The starting design was an antibody Fv modelled against a bacterial zinc finger CHCC-type domain-containing protein. It sat mainly on the helix at the end of the target sequence, with its heavy chain (HC) making most of the contacts and its light chain (LC) the rest.

Target: MNEIPKIANDKGEKIIELTFSRFTCIGASEPHDHPHVYLEMGEKNEIICPYCGTLYKLIDAIDYLESLKNE

Starting design: VH: QVQLVQSGAEVKKPGSSVKVSCKASGYTFTSSYINWVRQAPGQGLEYLGIISPRRGRTNYNEKFKGRVTITADKSTSTAYMELSSLRSEDTAVYYCARLNPLDYYDEDLRAVWGQGTMVTVSS VL: DVVMTQSPLSLPVTLGQPASISCRSSQSLLNTDGDNLLYWFQQRPGQSPRRLIYQGSNRDSGVPDRFSGSGSGTDFTLKISRVEAEDVGVYYCMQILQLPFTFGQGTKLEIK

Here is the predicted structure of the unmutated complex.
Amino acid sequence: MNEIPKIANDKGEKIIELTFSRFTCIGASEPHDHPHVYLEMGEKNEIICPYCGTLYKLIDAIDYLESLKNE
Amino acid sequence: QVQLVQSGAEVKKPGSSVKVSCKASGYTFTSSYINWVRQAPGQGLEYLGIISPRRGRTNYNEKFKGRVTITADKSTSTAYMELSSLRSEDTAVYYCARLNPLDYYDEDLRAVWGQGTMVTVSS
Amino acid sequence: DVVMTQSPLSLPVTLGQPASISCRSSQSLLNTDGDNLLYWFQQRPGQSPRRLIYQGSNRDSGVPDRFSGSGSGTDFTLKISRVEAEDVGVYYCMQILQLPFTFGQGTKLEIK
Repeated sequence: MNEIPKIANDKGEKIIELTFSRFTCIGASEPHDHPHVYLEMGEKNEIICPYCGTLYKLIDAIDYLESLKNE
Repeated sequence: QVQLVQSGAEVKKPGSSVKVSCKASGYTFTSSYINWVRQAPGQGLEYLGIISPRRGRTNYNEKFKGRVTITADKSTSTAYMELSSLRSEDTAVYYCARLNPLDYYDEDLRAVWGQGTMVTVSS
Repeated sequence: DVVMTQSPLSLPVTLGQPASISCRSSQSLLNTDGDNLLYWFQQRPGQSPRRLIYQGSNRDSGVPDRFSGSGSGTDFTLKISRVEAEDVGVYYCMQILQLPFTFGQGTKLEIK
């Protein structure tokens, strides 16, 4: 099973928050995707896709799980 | 190669505290989460809480929230669990475990358990 | 808290025969991506737990293919197609949908 998620930014959001640091950005769903690029966030907990310019930010999984309870 | 090595067994009196250490090696300590779980003799597994070493963020099982404190020291790659106001019912093996919440992308960060630390509470 | 309920709690099995362990949750363990947020663990006598299955059905590396996980939502099953002597131990399901994470009571598998 391929464990690397593919992320499409079909809504065109400037910032996407993830709970994982490694993923493949495809830009948009087929047939409007850009070249699939593997991205890995470093010490700054963020990375910008070189094709679509989406800013990805790493969030803490504990914070995420607790935010679901508040909603 | 990936290891969690815990501190040794402890015998404690009721009303005292115990602090168990969990030293991580073989991976980047801040890239995952340390969970604490206990097991009373002959009983099942019971969840105590979790820490994000990257941020020091914690969450505790409400059953223990007034008595349990979980910390992490990034400089030594070591997590700690302290349980206060000990009772005889707290006699158990205490485990630390690297377990990724949300799980979908955990293939490269396998679940790893420490060897366990027996804590005996007796008068 | 999500309540996890296992059955049976004691499972004597003849060597070479199949075994089946049930785990039910008090609420659905599906996330928005359709993944089941459930682990299965094996604890051999005197050892720390070892993860066998993640996401309800995926085997961890090094886990023999006689182990399989199935089910979705609230009902999950761990199966051992042919029980071997090394399979003796206690098996736990664990939900990771919400904190605090919770375990089933455990199923003790013994060779009869």

Numbering is sequential along each chain, and residues without an HC or LC label belong to the target. The helix offered a nonpolar face, made of A61, I62, Y64 and L65, to HC Y33, HC I50, HC P101, HC L102, LC L99 and LC F101. Beside it, the acidic D60, D63 and E66 met polar and basic side chains of HC CDR2, while HC CDR3 reached across to P5, F20 and R22. All structures, and all gains or losses in binding, were computed rather than measured.

The first mutant combined S to N at HC position 31 with L to F at HC position 102. The serine had no lasting contact, and the leucine lay against T19, A61 and Y64. Predicted binding was stronger, and both edits were kept. The phenylalanine held the same partners and added L65, while the asparagine remained free. The larger ring probably covered the helix better, though it was not tested alone.

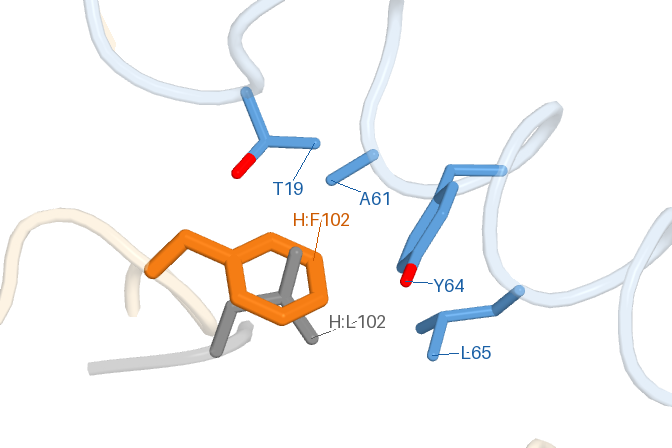
L to F at HC position 102 beside T19, A61, Y64 and L65, with the old side chain gray, the new one orange and target residues blue. Throughout, dashed lines are the polar contacts of just the one model drawn; only those that persist from model to model count as bonds in the text.

Next, R to L at HC position 55 was paired with T to A at HC position 58. The arginine had rested on D60 and hydrogen-bonded to the L58 backbone; the threonine grazed I62. This mutant came out behind in the prediction. It could not be placed reliably, but leucine's inability to donate a side-chain hydrogen bond may have mattered.

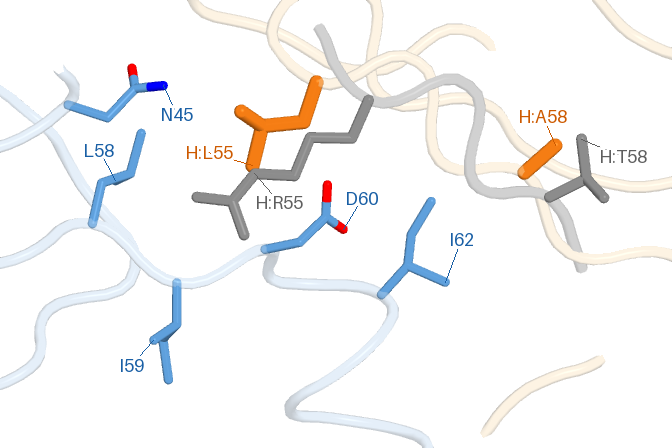
R to L at HC position 55 and T to A at HC position 58, near L58, D60 and I62.

Y to D at HC position 33, F to I at HC position 102 and F to L at LC position 101 replaced rings that together covered T19 and the helix face. The result was inferior by the score. The binder shifted, HC D33 lay near the like-charged D60, HC I102 met F20 and Y64, and LC L101 lost hold of L65. Repulsion and poorer packing could both have contributed.

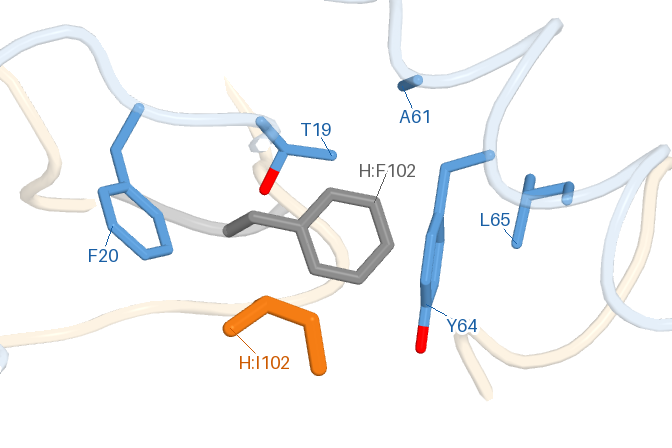
F to I at HC position 102, with T19, F20, A61, Y64 and L65.

Another mutant carried I to Y at HC position 50, R to N at HC position 110 and Y to L at LC position 54. The isoleucine had touched I62, the arginine had no regular partner, and the tyrosine hydrogen-bonded to N2. Predicted binding was far weaker. No dependable arrangement emerged to show which edit was responsible.

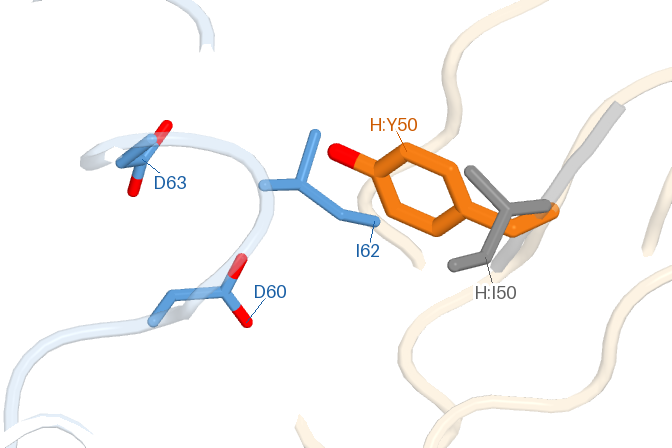
I to Y at HC position 50, laid onto the earlier pose beside D60, I62 and D63.

R to L at HC position 55 returned, with D to S at HC position 106 and L to A at LC position 99. The arginine had engaged L58 and D60, the aspartate formed a salt bridge with R22, and the leucine contacted I62, L65 and K69. The mutant came out far behind in the prediction. Its placement was uncertain, perhaps because polar and nonpolar anchors were removed together.

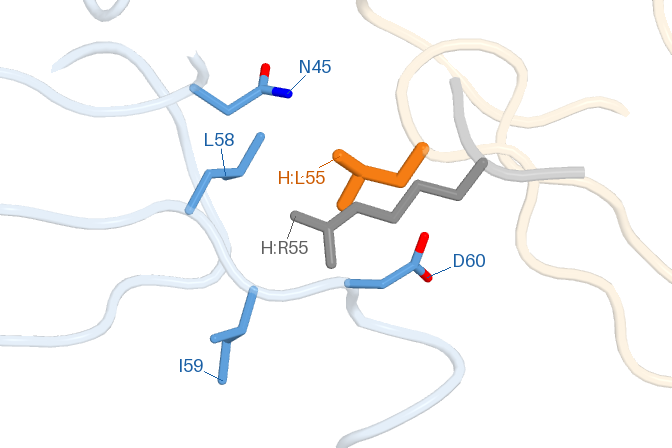
R to L at HC position 55, near N45, L58 and D60.

I to Y at HC position 50, the neighbour of I62, was then made alone. It was far inferior by the score, and the model found no convincing fit. This edit was thus enough to cause a large loss, plausibly because tyrosine was too bulky for the space beside the helix.

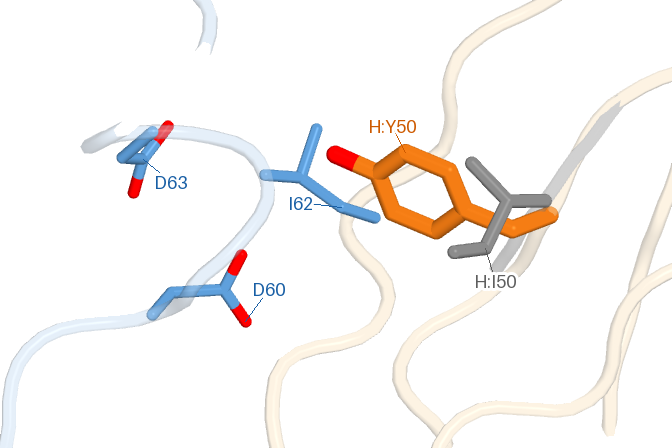
I to Y at HC position 50, superimposed on the earlier pose with D60, I62 and D63.

D to Y at HC position 106 replaced the aspartate paired with R22. Predicted binding was stronger, and this became the best design so far. The tyrosine lay against I4, P5, F20 and R22 and hydrogen-bonded to the R22 backbone. Covering this largely nonpolar patch was apparently worth more than the salt bridge.

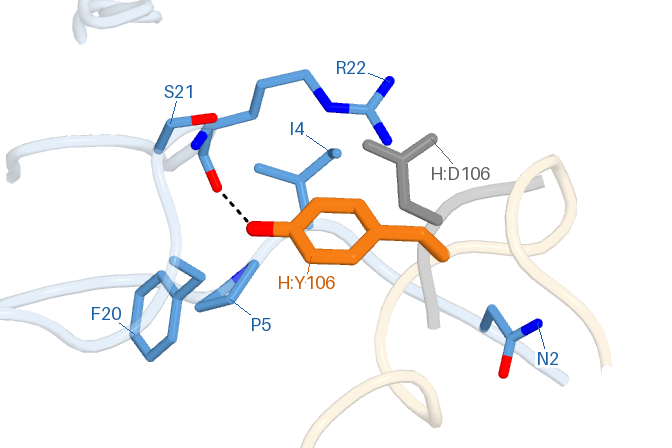
D to Y at HC position 106, among I4, P5, F20 and R22.

The next edits were I to M at HC position 51, F to N at HC position 102 and D to W at HC position 108. The isoleucine had skimmed I62, the phenylalanine covered T19, A61 and Y64, and the aspartate paired with R22. The combination came out behind in the prediction. HC M51 still skimmed I62, HC N102 only hydrogen-bonded to T19, and HC W108 met I4 and R22, while HC Y106 lost F20 and R22. Reduced aromatic packing at HC positions 102 and 106 was a likely cost.

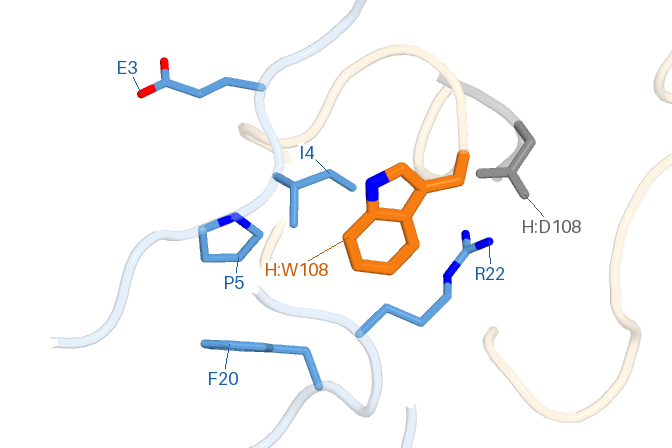
D to W at HC position 108, with I4, P5, F20 and R22.

D to W at HC position 108 was tried again, now with S to N at HC position 52 and R to V at HC position 57. The aspartate had paired with R22, the serine hydrogen-bonded to D60, and the arginine lay over D60 and I62 while forming salt bridges with D63 and E66. This mutant was superior by the score, and all its edits were carried forward. HC N52 kept the bond to D60, HC V57 touched only I62, and HC W108 bonded to the K6 backbone. The binder also shifted, bringing HC V2 and HC G26 to E3 and HC T28 to R22. The new seating may have outweighed the lost salt bridges.

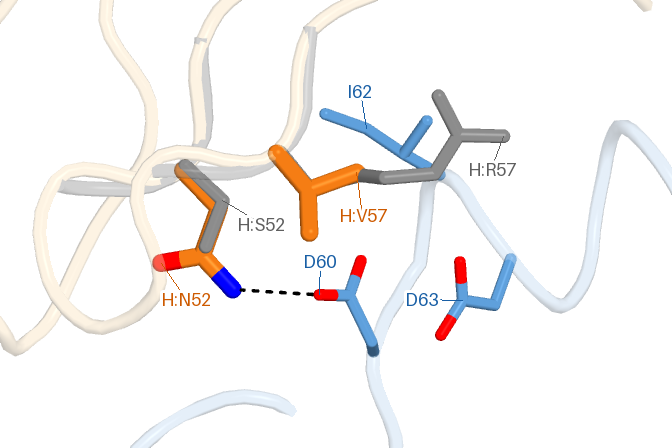
R to V at HC position 57 and S to N at HC position 52 near D60, I62 and D63, with the old binder laid onto the new pose.

R to A at HC position 55 accompanied I to L at LC position 96. The arginine now formed salt bridges with D60 and D63, whereas the isoleucine had no stable contact. Predicted binding was much weaker. The alanine scarcely reached D60 and the leucine found no partner, which pointed to the missing arginine as the likelier cause.

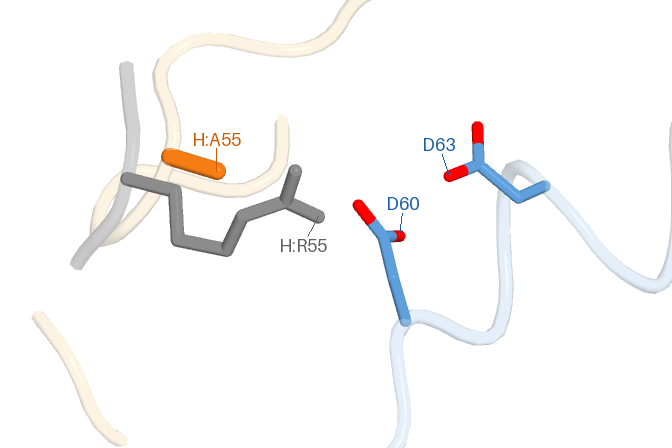
R to A at HC position 55, beside D60 and D63.

I to F at HC position 50, P to M at HC position 101 and W to N at HC position 108 changed residues that touched I62, A61 and the K6 backbone, respectively. The mutant fell far behind in the prediction, with no trustworthy structure. A ring at HC position 50 was again suspect, although the other edits could not be cleared.

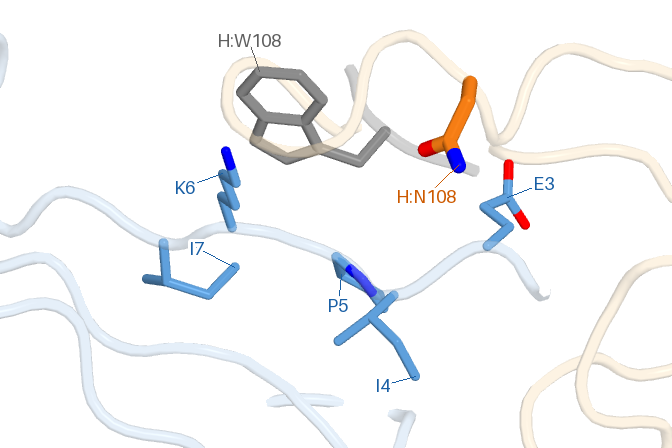
W to N at HC position 108, laid onto the earlier pose near E3, P5 and K6.

V to K at HC position 57 came with P to L at HC position 101 and D to V at HC position 103. The old valine had touched I62 and the proline A61, while the aspartate lacked a steady partner. The mutant came out ahead in the prediction and became the best design so far. HC K57 retained I62 and restored salt bridges to D63 and E66; the other new side chains made little or no contact. HC Y106 also gained K6 and A8. Matching the helix's charge probably helped, but so might the rearranged loop contacts.

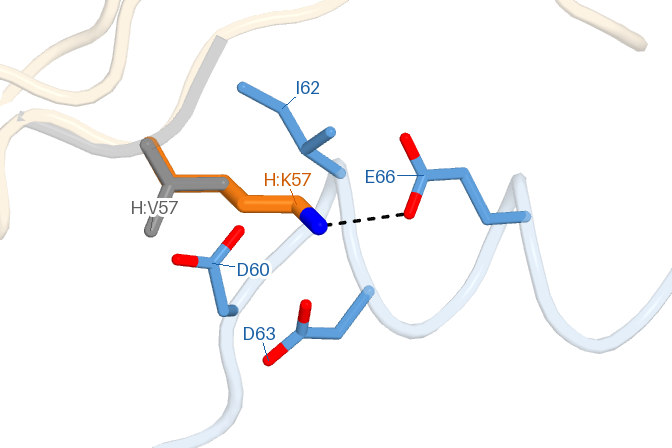
V to K at HC position 57, with I62, D63 and E66.

K to Y at HC position 57 then replaced that partner of I62, D63 and E66, while Q to D at LC position 98 changed a residue that brushed K69. The pair was far inferior by the score. The tyrosine merely leaned on D63, and the aspartate still only brushed K69. Since valine had been tolerated at HC position 57, lost charge seemed an incomplete explanation; the ring's bulk and the lost I62 contact may also have counted.

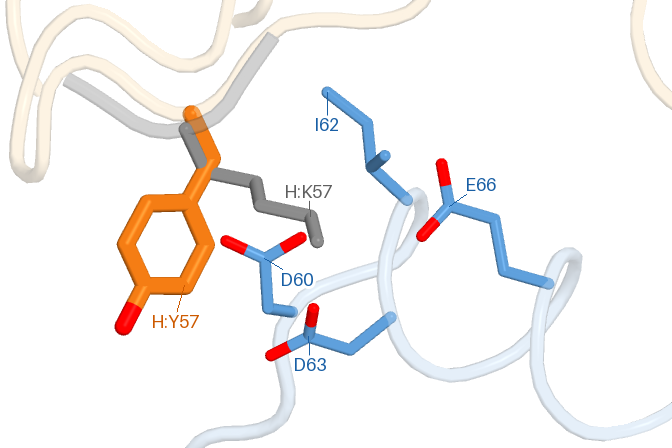
K to Y at HC position 57, with I62, D63 and E66.

Y to F at HC position 33 was combined with K to R at HC position 57. The tyrosine had covered A61 and I62 and hydrogen-bonded to the A61 backbone; the lysine engaged I62, D63 and E66. Predicted binding was far weaker. The arginine preserved the lysine's contacts, but the phenylalanine packed without the hydrogen bond, and HC R55 lost D60 and D63. As arginine had served in earlier designs, the missing hydroxyl was the more plausible cause.

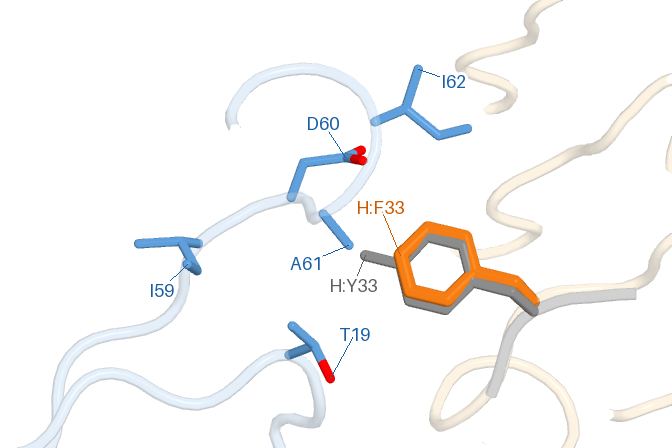
Y to F at HC position 33, beside D60, A61 and I62.

R to K at HC position 54 altered a side chain resting on L58. Predicted binding was essentially unchanged, and the edit was not kept. Lysine made the same contact, suggesting that either long side chain could serve.

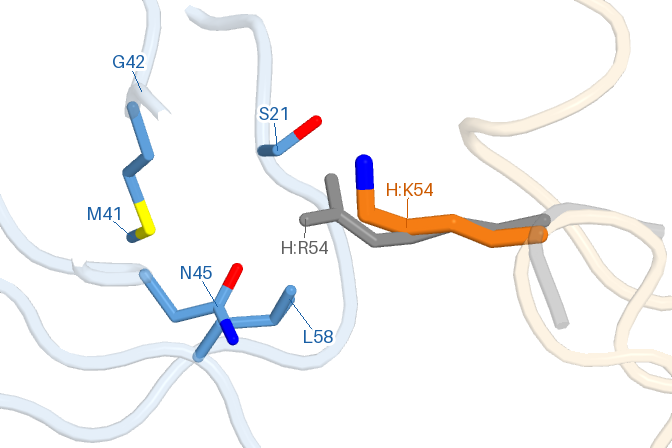
R to K at HC position 54, near N45 and L58.

Y to N at HC position 106 was joined by P to I at LC position 100. The tyrosine by now lay among K6, I7, A8, I26 and S29, and the proline hardly reached K69. This mutant was inferior by the score. The asparagine hydrogen-bonded to D10, S29 and the A8 backbone, the isoleucine had no lasting contact, and HC F102 lost T19 and Y64. The new polar bonds apparently did not repay the lost packing.

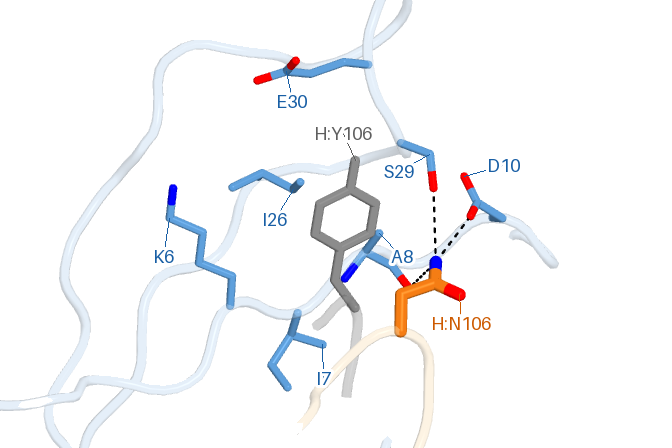
Y to N at HC position 106, among K6, A8, D10, I26 and S29.

N to S at HC position 31, a reversion, was made with L to A at LC position 99. The once free asparagine had come to touch F20 and R22 and bond to the S21 and R22 backbone; the leucine covered L65 and bonded through its backbone to K69. The prediction put this mutant far behind. Both smaller residues made only glancing contact, and the binder shifted. Either loss could have unseated it.

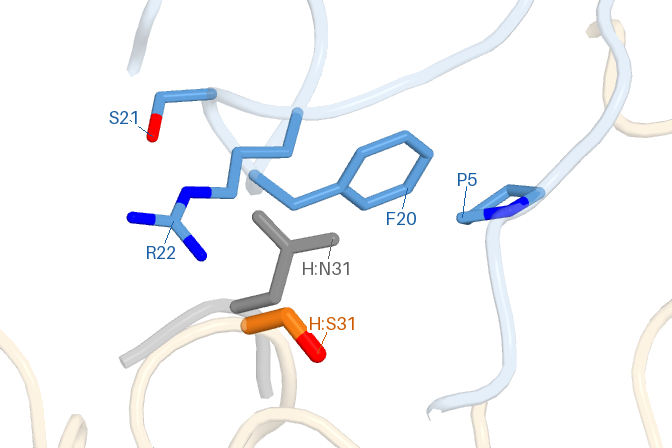
N to S at HC position 31, with F20, S21 and R22.

N to K at HC position 52, Y to D at HC position 106 and Q to F at LC position 98 were made together. The asparagine had bonded to D60, the tyrosine occupied the patch around I7 and I26, and the glutamine grazed K69. Predicted binding was much weaker. HC K52 formed a salt bridge with D60, but HC R55 lost D60 and D63, HC D106 only skimmed F20, and LC F98 found no partner. The vacated patch and competition for D60 were both plausible causes.

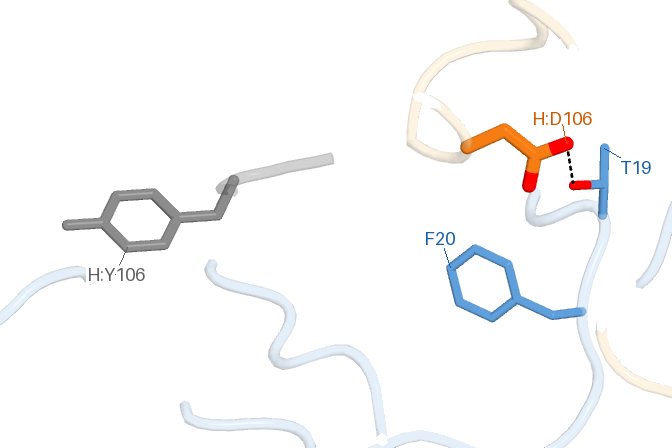
Y to D at HC position 106 near T19 and F20, with the old binder laid onto the new pose.

The best design overall was the mutant that introduced HC K57. It differed from the start by HC N31, HC N52, HC K57, HC L101, HC F102, HC V103, HC Y106 and HC W108. Its predicted binding was far stronger than the start's, and its interface was modelled with confidence.

Final design: VH: QVQLVQSGAEVKKPGSSVKVSCKASGYTFTNSYINWVRQAPGQGLEYLGIINPRRGKTNYNEKFKGRVTITADKSTSTAYMELSSLRSEDTAVYYCARLNLFVYYYEWLRAVWGQGTMVTVSS VL: DVVMTQSPLSLPVTLGQPASISCRSSQSLLNTDGDNLLYWFQQRPGQSPRRLIYQGSNRDSGVPDRFSGSGSGTDFTLKISRVEAEDVGVYYCMQILQLPFTFGQGTKLEIK

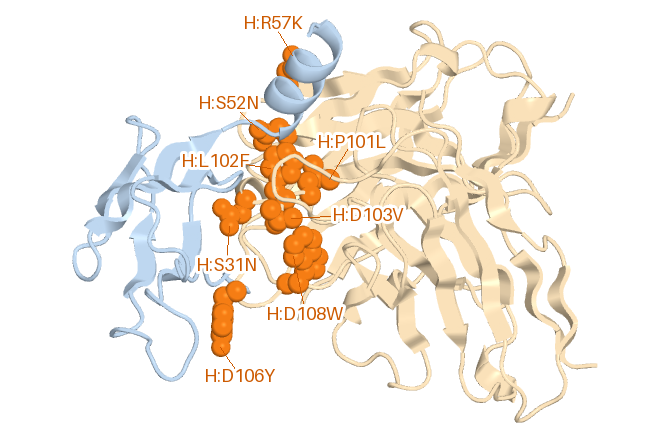
The whole final complex, with the target pale blue, the binder pale orange and side chains that differ from the start as orange spheres.

Taken together, the predictions favored close nonpolar cover of the target helix: a compact isoleucine at HC position 50, phenylalanine at HC position 102, leucine and phenylalanine at LC positions 99 and 101, and a tyrosine at HC position 33 that could also bond to the backbone. The acidic D60, D63 and E66 were best met by a neutral hydrogen-bond donor at HC position 52, arginine at HC position 55, and a flexible basic residue at HC position 57 that also touched I62. Beyond the helix, they favored tyrosine at HC position 106 against the target's loops and asparagine at HC position 31 along the S21 and R22 backbone.

The predictions disfavored mutants with a ring at HC position 50, without tyrosine at HC position 33 or arginine at HC position 55, or with small polar replacements for the rings at HC positions 102 and 106. Most of these preferences were inferred from combined edits; those for tyrosine at HC position 106 and against it at HC position 50 rested on single edits.